Mutating a minibinder against an Aurantimonas carrier domain-containing protein

Our target is a carrier domain-containing protein from Aurantimonas, or possibly one domain of it: MTTMTDSDSESRVAAIVADILGVDPGAITPATRADEVASWDSFALVRIVFALEAEFGVRLTMAEIEAIDGVPALLRAVGIDRLRDAKGR

We start from this 90-residue minibinder: MNAFEYFRFLLKKELEKIKDPEVREVLLSKLEYFFREVERLKVSDEKFREYATEFAKTLHELKKKADKGEITAEEARRELESLIYSLFNQ

Predicted structure:
């Protein structure tokens, strides 16, 4: 089992988002907002949520999904704090 | 509203933006059918996520083609019927 870091998690989230949105990998950063990318619509949101759930082993709540307005919200929803708490020690 | 209903709402909202009324009607009808079948067949949470991912991807592609005038309602219907059949008859 590998140790996750904030930088590693940010890279994994950005890569998944870029792939689903059909944009260059560098076009998505930890600060990217959904309204900055034309292909970020609700179809993409559904696919992104399910891909991140699978990648990080989590299930997002409706409240978390409803709050997603960009990569910062995605990082919070799959966040290091959530994953750290779920693993315990 | 649960996450299942919220995803249906999100997808419906995007489909309502389609300007071609015949394509819009077909896609909305198939969206409703898809979610009714998920409920009727008591599709597991895991399978729902798999099916919904593929369904959302296809809806995105069809909306994109419809917005460019590159697909007819009949072509969209055939593609969605084929996908739905393949998802629920595995």
């Amino acid at each position: 089992m590998t140790t996750m870091t904030d930088s590693d998690s940010e890279s994994r989230v950005a890569a998944i988002v870029a792939d689903i949105l059909g944009v260059d990998p560098g076009a998505i950063t930890p600060a990217t907002r959904a309204d900055e990318v034309a292909s970020w619509d609700s179809f993409a949101l559904v696919r992104i949520v399910f891909a991140l759930e699978a990648e990080f082993g989590v299930r997002l709540t409706m409240a978390e999904i409803e709050a997603i307005d960009g990569v910062p919200a995605l990082l919070r929803a799959v966040g290091i704090d959530r994953l750290r708490d779920a693993k315990g020690r | 509203m649960n996450a299942f209903e919220y995803f249906r709402f999100l997808l419906k909202k995007e489909l309502e933006k389609i300007k071609d009324p015949e394509v819009r009607e077909v896609l909305l009808s198939k969206l409703e059918y898809f979610f009714r079948e998920v409920e009727r067949l008591k599709v597991s949470d895991e399978k729902f996520r798999e099916y919904a991912t593929e369904f959302a991807k296809t809806l995105h592609e069809l909306k994109k083609k419809a917005d460019k005038g590159e697909i007819t309602a009949e072509e969209a219907r055939r593609e969605l019927e084929s996908l739905i059949y393949s998802l629920f008859n595995q």

The site is mostly helical. The target offers a hydrophobic stretch of Phe43, Val46, Val49, Phe50, Met62 and Ile65, bordered by acidic Asp41, Glu53 and Glu66, basic Arg47 and Arg59, and polar Ser42. The binder meets it with its first and third helices. Every structure and outcome here comes from computation, and none has been measured. We compare each mutant with the baseline, meaning the best design so far.

We begin with Met1Ala, Tyr6Asn and Glu14Asp. Against the target, this mutant is predicted to perform worse than the baseline. At the binder's tip, Ala1 lets go of the target's Met62. In helix 1, Asn6 gains a hydrogen bond to target Glu66 but loses Ile65, while Asp14 adds one to target Ser42 but stops resting against Asp41. The new hydrogen bonds apparently cannot repay the lost packing.

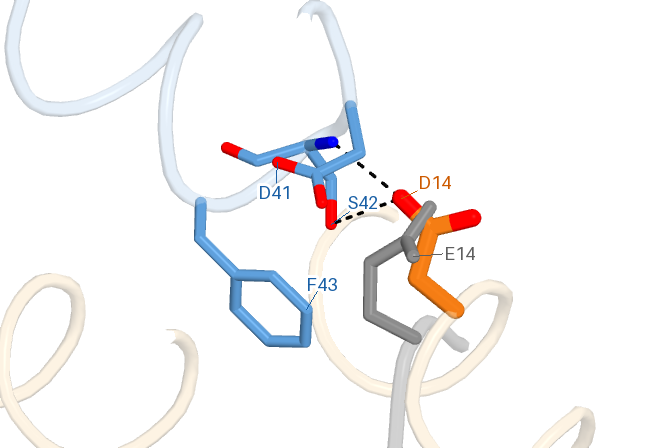
Glu14Asp beside target Asp41, Ser42 and Phe43, with the old side chain gray, the new one orange and target residues blue. Here and below, any dashes link polar atoms that lie close in one sampled model; the description keeps to bonds found in a majority of the models.

Next come Ala52Pro and Leu59Tyr, both in helix 3, and predicted binding is probably looser than the baseline's. The new side chains still meet target Phe50 and Phe43, respectively, but the binder's Arg49 slips off Phe50. Proline lacks the backbone hydrogen that a helix relies on, so strain is plausible, though the tyrosine may also contribute.

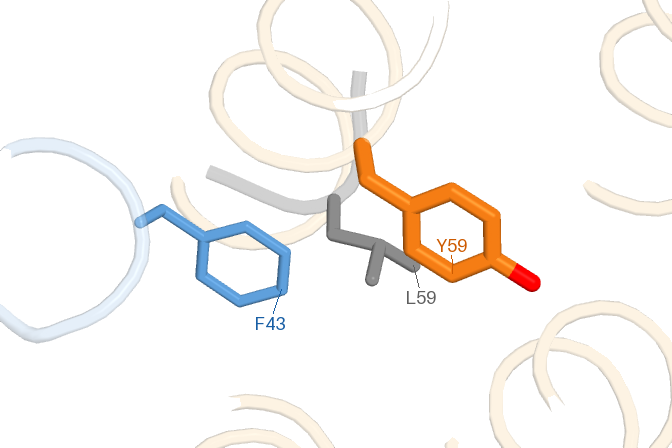
Leu59Tyr beside target Phe43.

Now take Leu10Phe, Leu11Tyr and Glu14Ala in helix 1. The computed binding outlook is strongly negative. In the baseline, binder Leu11 lies against target Phe43 and Val46, binder Glu14 hydrogen-bonds to the backbone of target Ser42, and binder Leu10 only grazes the site. The mutant cannot be placed reliably, so we can only infer that adding bulky rings while removing a polar anchor spoils the fit.

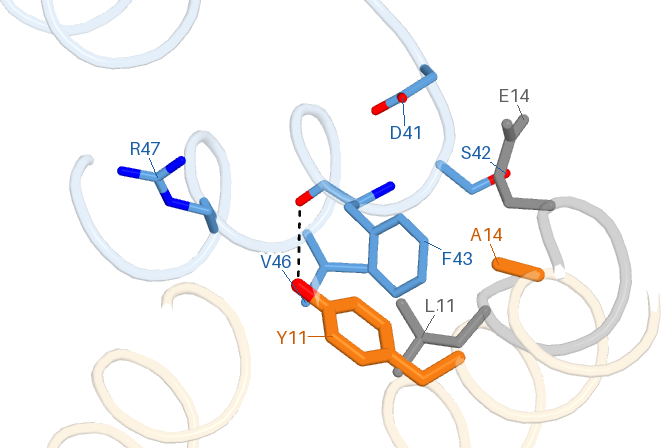
Leu11Tyr and Glu14Ala with target Asp41, Ser42, Phe43, Val46 and Arg47.

Asp45Glu lengthens an acidic side chain in helix 3 by one carbon. Versus the baseline, this mutant is predicted to be the stronger binder. Curiously, the salt bridge to target Arg59 disappears in this model, while the binder's Leu11 gains packing against target Ser42 and its Glu14 gains a hydrogen bond there. The local contacts do not explain the improvement. We carry Glu45 forward.

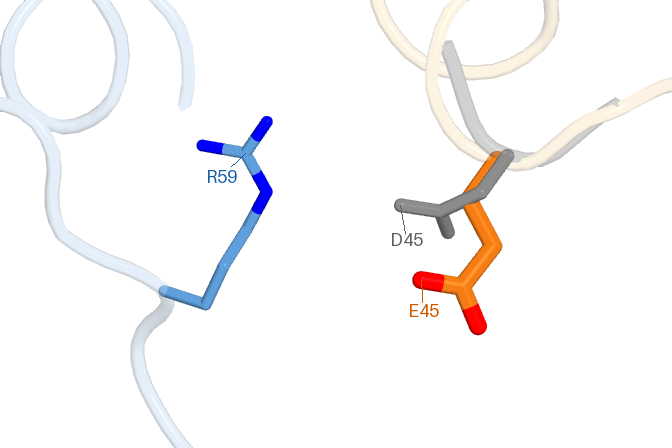
Asp45Glu with target Arg59.

Met1Pro changes the binder's opening loop. Relative to the baseline, it makes the modelled interaction weaker. Both side chains merely brush target Met62. Farther away, binder Leu10 replaces Leu11 against target Ser42, and binder Ala56 trades target Val46 for Arg47. That suggests a small shift in seating, but offers no clear cause.

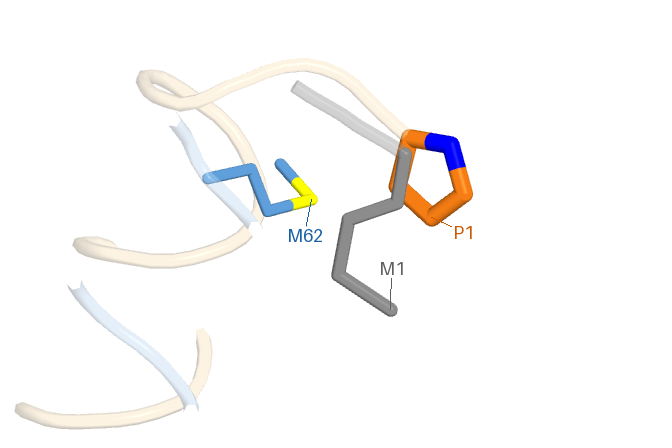
Met1Pro with target Met62.

Now we combine Ala3Arg in helix 1 with Phe48Tyr and Arg49Lys in helix 3. This mutant is predicted to perform better against the target than the baseline. Where alanine hardly reached, Arg3 forms a salt bridge with target Glu53, hydrogen-bonds to the backbone of target Leu60, and lies along the target's Arg59, Met62 and Ile65. Binder Tyr48 stays on target Phe50. Binder Lys49 keeps target Phe50 and Glu53 and is clear of the positive Arg59, although the new arginine now sits near that charge. The added reach is an attractive explanation, but no mutation is isolated here. All three join the baseline.

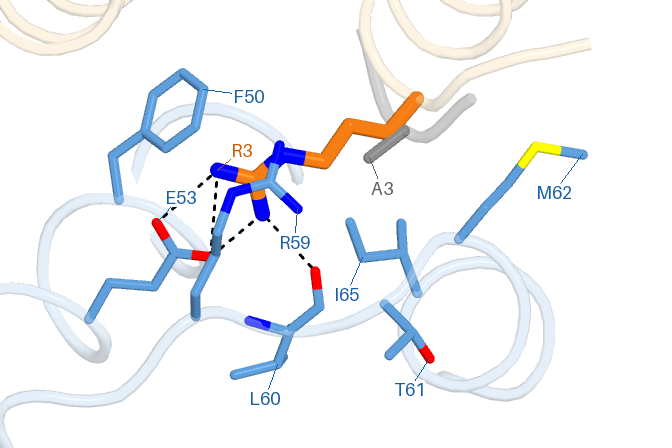
Ala3Arg among target Phe50, Glu53, Arg59, Leu60, Met62 and Ile65.

With Phe7Asn and Glu45Gln, we expect far looser binding than the baseline's. The binder's Phe7, in helix 1, spans target Val46, Val49, Phe50 and Ile65, and the small, polar asparagine retains only Val46. Binder Glu45, which does pair with target Arg59 in the current baseline, loses that salt bridge as neutral glutamine. Uncovering the hydrophobic patch probably costs a good deal, though the two effects are mixed.

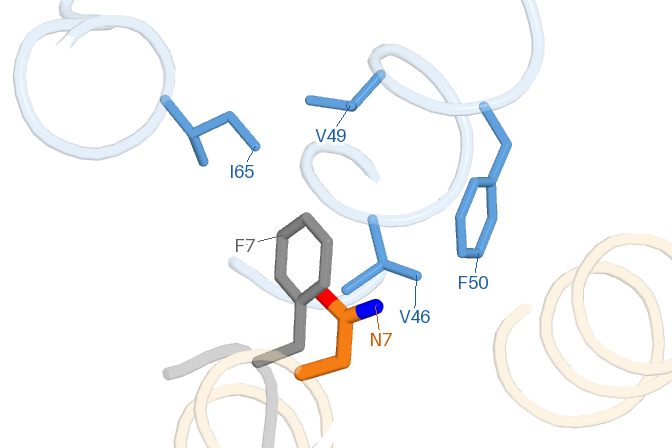
Phe7Asn facing target Val46, Val49, Phe50 and Ile65.

For Ala56Tyr, in helix 3, the computed outlook is likely neutral. Alanine touches target Phe43, Val46 and Arg47, whereas tyrosine touches Val46 and Phe50. Binder His60 picks up target Asp41 and Ala44, but binder Phe7 loses target Val49. The ring seems to be accommodated through an exchange of contacts with no net benefit, and Ala56 stays.

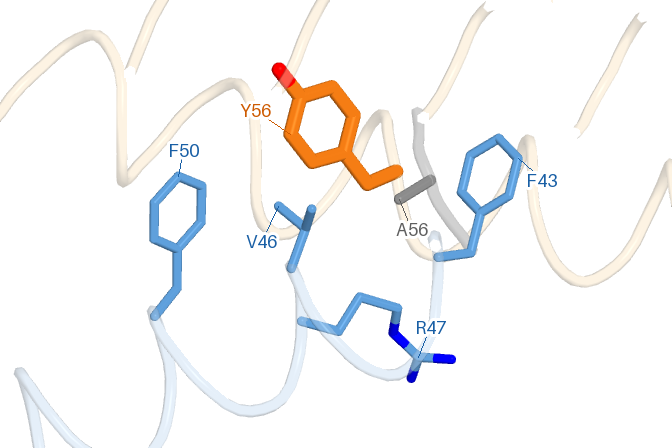
Ala56Tyr with target Phe43, Val46, Arg47 and Phe50.

Leu11Met and Ala56Met put a flexible side chain on each contacting helix. Compared with the baseline, this mutant is probably the weaker binder in the prediction. Met56 adds target Phe50 to alanine's contacts, but Met11 keeps only target Phe43, giving up Ser42 and Val46. Binder Phe7 again loses target Val49. Since position 56 tolerates tyrosine, suspicion falls on losing the branched leucine, without proof.

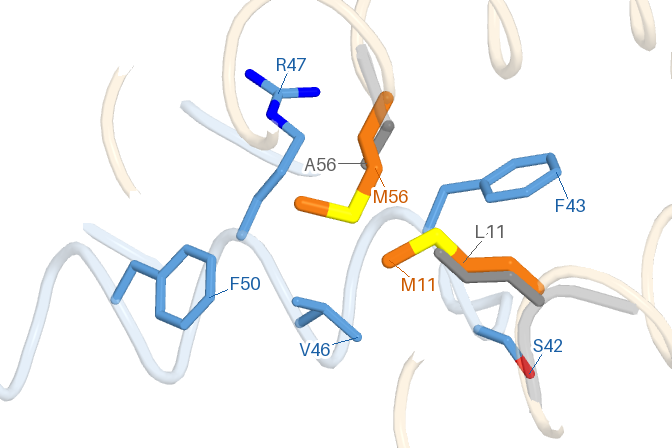
Ala56Met and Leu11Met with target Ser42, Phe43, Val46, Arg47 and Phe50.

Arg3Tyr and Tyr6Leu, both in helix 1, make the predicted interaction weaker relative to the baseline. Leu6 keeps the same target partners, Met62, Ile65 and Glu66. Tyr3 reaches target Phe50, but exchanges the salt bridge with Glu53 for a hydrogen bond and loses the bond to Leu60's backbone. Binder Ala56 also leaves target Phe43 and Val46. This edge of the site may prefer a long, charged hydrogen-bond donor to a ring.

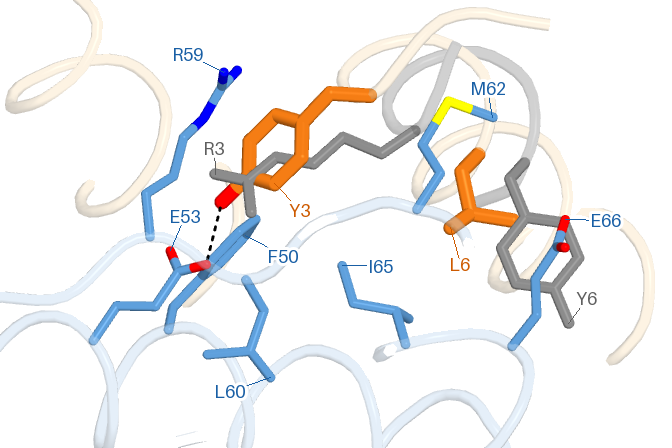
Arg3Tyr and Tyr6Leu with target Phe50, Glu53, Arg59, Leu60, Met62, Ile65 and Glu66.

Next, Met1Pro is paired with Leu27Met in helix 2. Against the target, this mutant is predicted to outperform the baseline. Pro1 only skims target Met62, as methionine did, and binder position 27 has no lasting target contact before or after, so the contacts leave this unexplained. Met1Pro alone fared worse on an earlier baseline; the difference could lie in Met27 or in the mutations adopted since. We carry both forward.

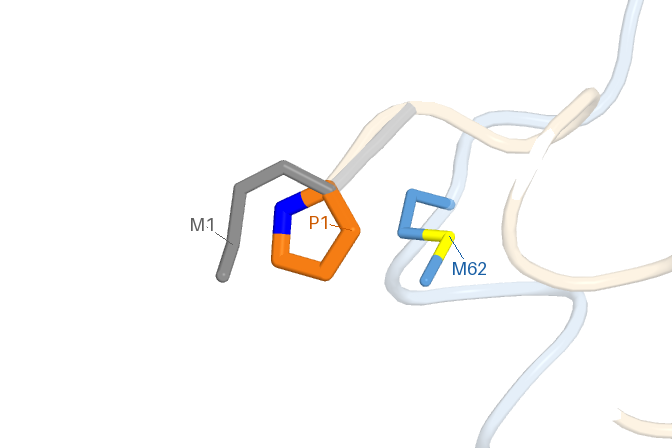
Met1Pro near target Met62.

Consider Asn2Phe, Lys49Arg and His60Lys. The prediction flags this mutant as probably looser than the baseline. In the opening loop, position 2 remains marginal to the site. In helix 3, Lys60 keeps target Phe43 and gains a salt bridge to Asp41 and a hydrogen bond to Ser39's backbone. But Arg49 brings its charge close to target Arg59 again, and the binder's Leu11, Glu14 and Ala56 each lose some packing. Those costs may outweigh the new bonds.

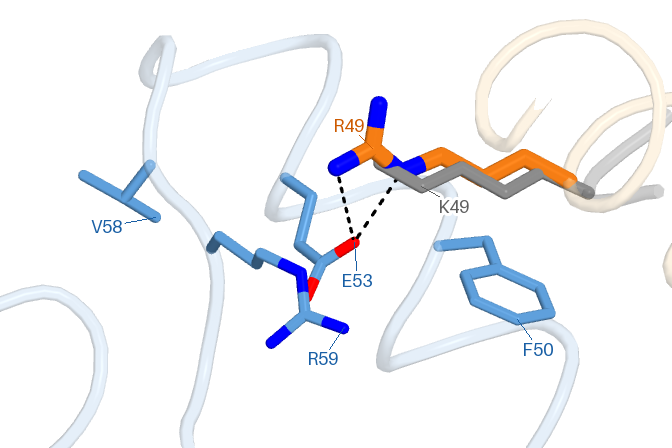
Lys49Arg with target Phe50, Glu53, Val58 and Arg59.

For Asn2Ser, Lys49Arg and Phe55Leu, the predicted binding outlook is likely negative. Binder positions 2 and 55 have little or no target contact either way. Arg49 keeps the salt bridge to target Glu53 but once more approaches target Arg59. The recurrence suggests that lysine avoids a repulsion here, although this exchange is never tested alone.

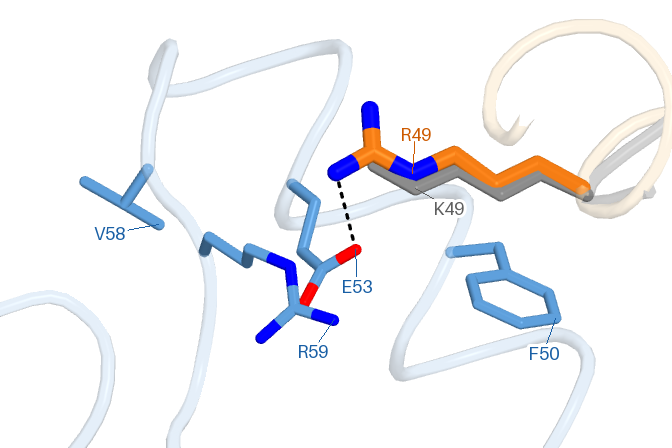
Lys49Arg beside target Phe50, Glu53, Val58 and Arg59.

Now for Leu10Phe and Leu15Ile in helix 1, with Lys63Glu in helix 3. Versus the baseline, this is expected to be a much weaker binder. Phe10 stays at the fringe, and Ile15 and Glu63 both preserve contact with target Phe43. The charge reversal, however, puts an acid close to target Asp41. Repulsion is a reasonable inference, though such modest contact changes hardly explain so large a drop.

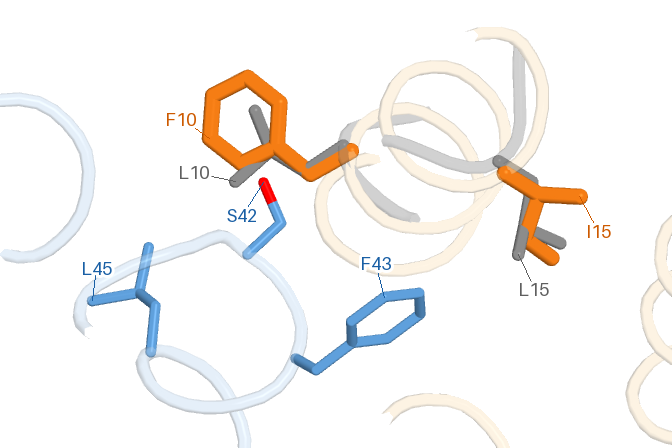
Leu10Phe and Leu15Ile with target Ser42, Phe43 and Leu45.

Leu11Arg, Glu14Leu and Lys49Ile together make the computed interaction far weaker than the baseline's. No trustworthy bound arrangement emerges, so we reason from the old contacts. Arginine brings charge to where leucine met target Phe43 and Val46. Leu14 has no side-chain group to hydrogen-bond with target Ser42, and Ile49 cannot form a salt bridge with target Glu53. Any of these mismatches could contribute.

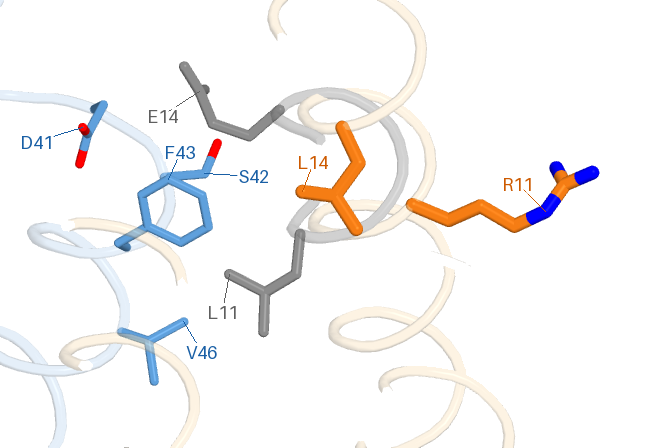
Glu14Leu and Leu11Arg, laid onto the earlier design's pose, with target Asp41, Ser42, Phe43 and Val46.

Then we have Leu28Ile and Arg36Ser in helix 2, with Thr53Ser in helix 3. This mutant is predicted to perform on par with the baseline. Neither helix 2 position engages the target, and binder residue 53 only grazes target Arg47 and Phe50 in either form. The interface presumably notices little, and the baseline stands.

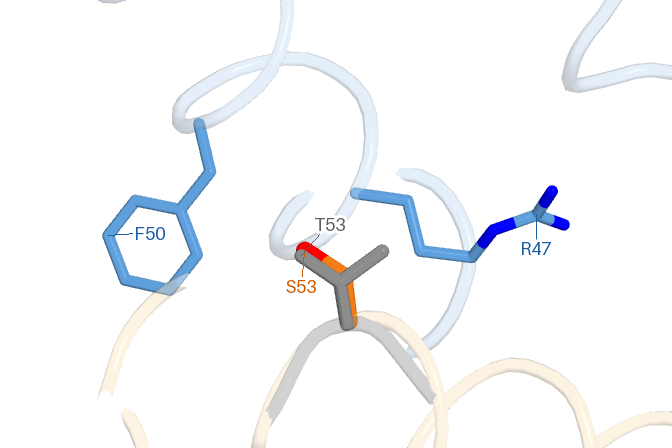
Thr53Ser near target Arg47 and Phe50.

With Pro1Asp, Glu14Ser and Ala52Ser, modelled binding is probably looser than the baseline's. Asp1 gains a salt bridge to target Arg59, and Ser52 settles against target Phe50. The short Ser14 still hydrogen-bonds to target Ser42, but loses the bond to its backbone and the packing against target Asp41. Glutamate's reach may therefore be worth its proximity to that acid.

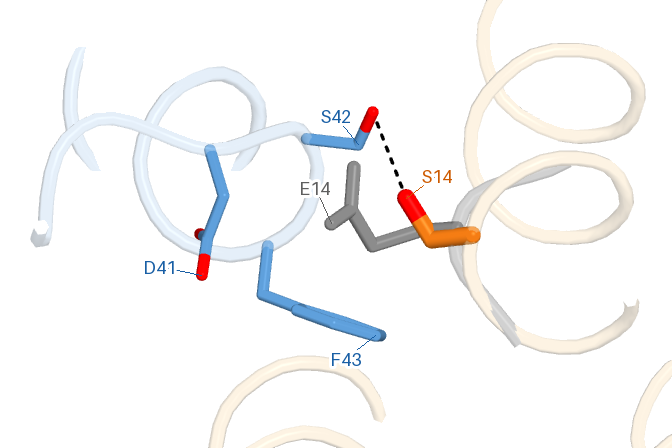
Glu14Ser with target Asp41, Ser42 and Phe43.

The best design overall thus carries Met1Pro, Ala3Arg, Leu27Met, Asp45Glu, Phe48Tyr and Arg49Lys. It is predicted to bind far better than the starting design, and its interface is modelled with confidence.

Here is its sequence: PNRFEYFRFLLKKELEKIKDPEVREVMLSKLEYFFREVERLKVSEEKYKEYATEFAKTLHELKKKADKGEITAEEARRELESLIYSLFNQ

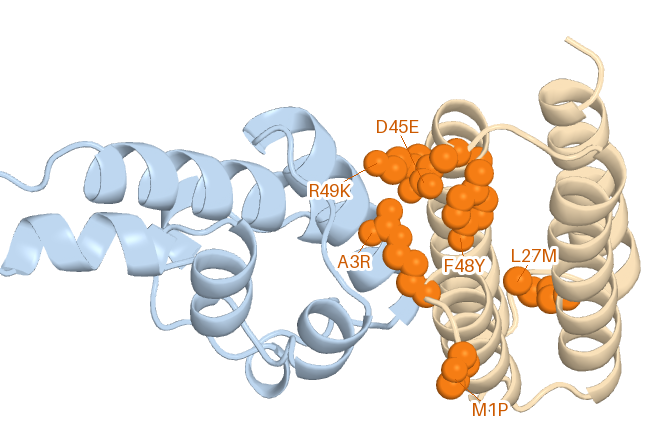
The final complex, with the target pale blue, the binder pale orange and side chains that differ from the start as orange spheres.

So what does this target want? The predictions favor a hydrophobic core, with an aromatic Phe7 on the binder covering target Val46, Val49, Phe50 and Ile65, and a branched Leu11 against target Phe43 and Val46. The binder's Tyr6 covers target Met62 and Ile65, and its Tyr48 meets target Phe50. Its Leu15, Ala56, Leu59, His60 and Lys63 gather around target Phe43, with no gain seen from extra bulk at 56.

Around that core, they favor long polar side chains on the binder: Glu14 reaching target Ser42, Arg3 and Lys49 pairing with target Glu53, and Glu45 pairing with target Arg59. They disfavor designs that put polar groups at binder positions 7 or 11, shorten Glu14, or place phenylalanine at 10, arginine at 49, proline at 52 or an acid at 63. Most of these lessons come from combined mutations, so each is best treated as an inference to test.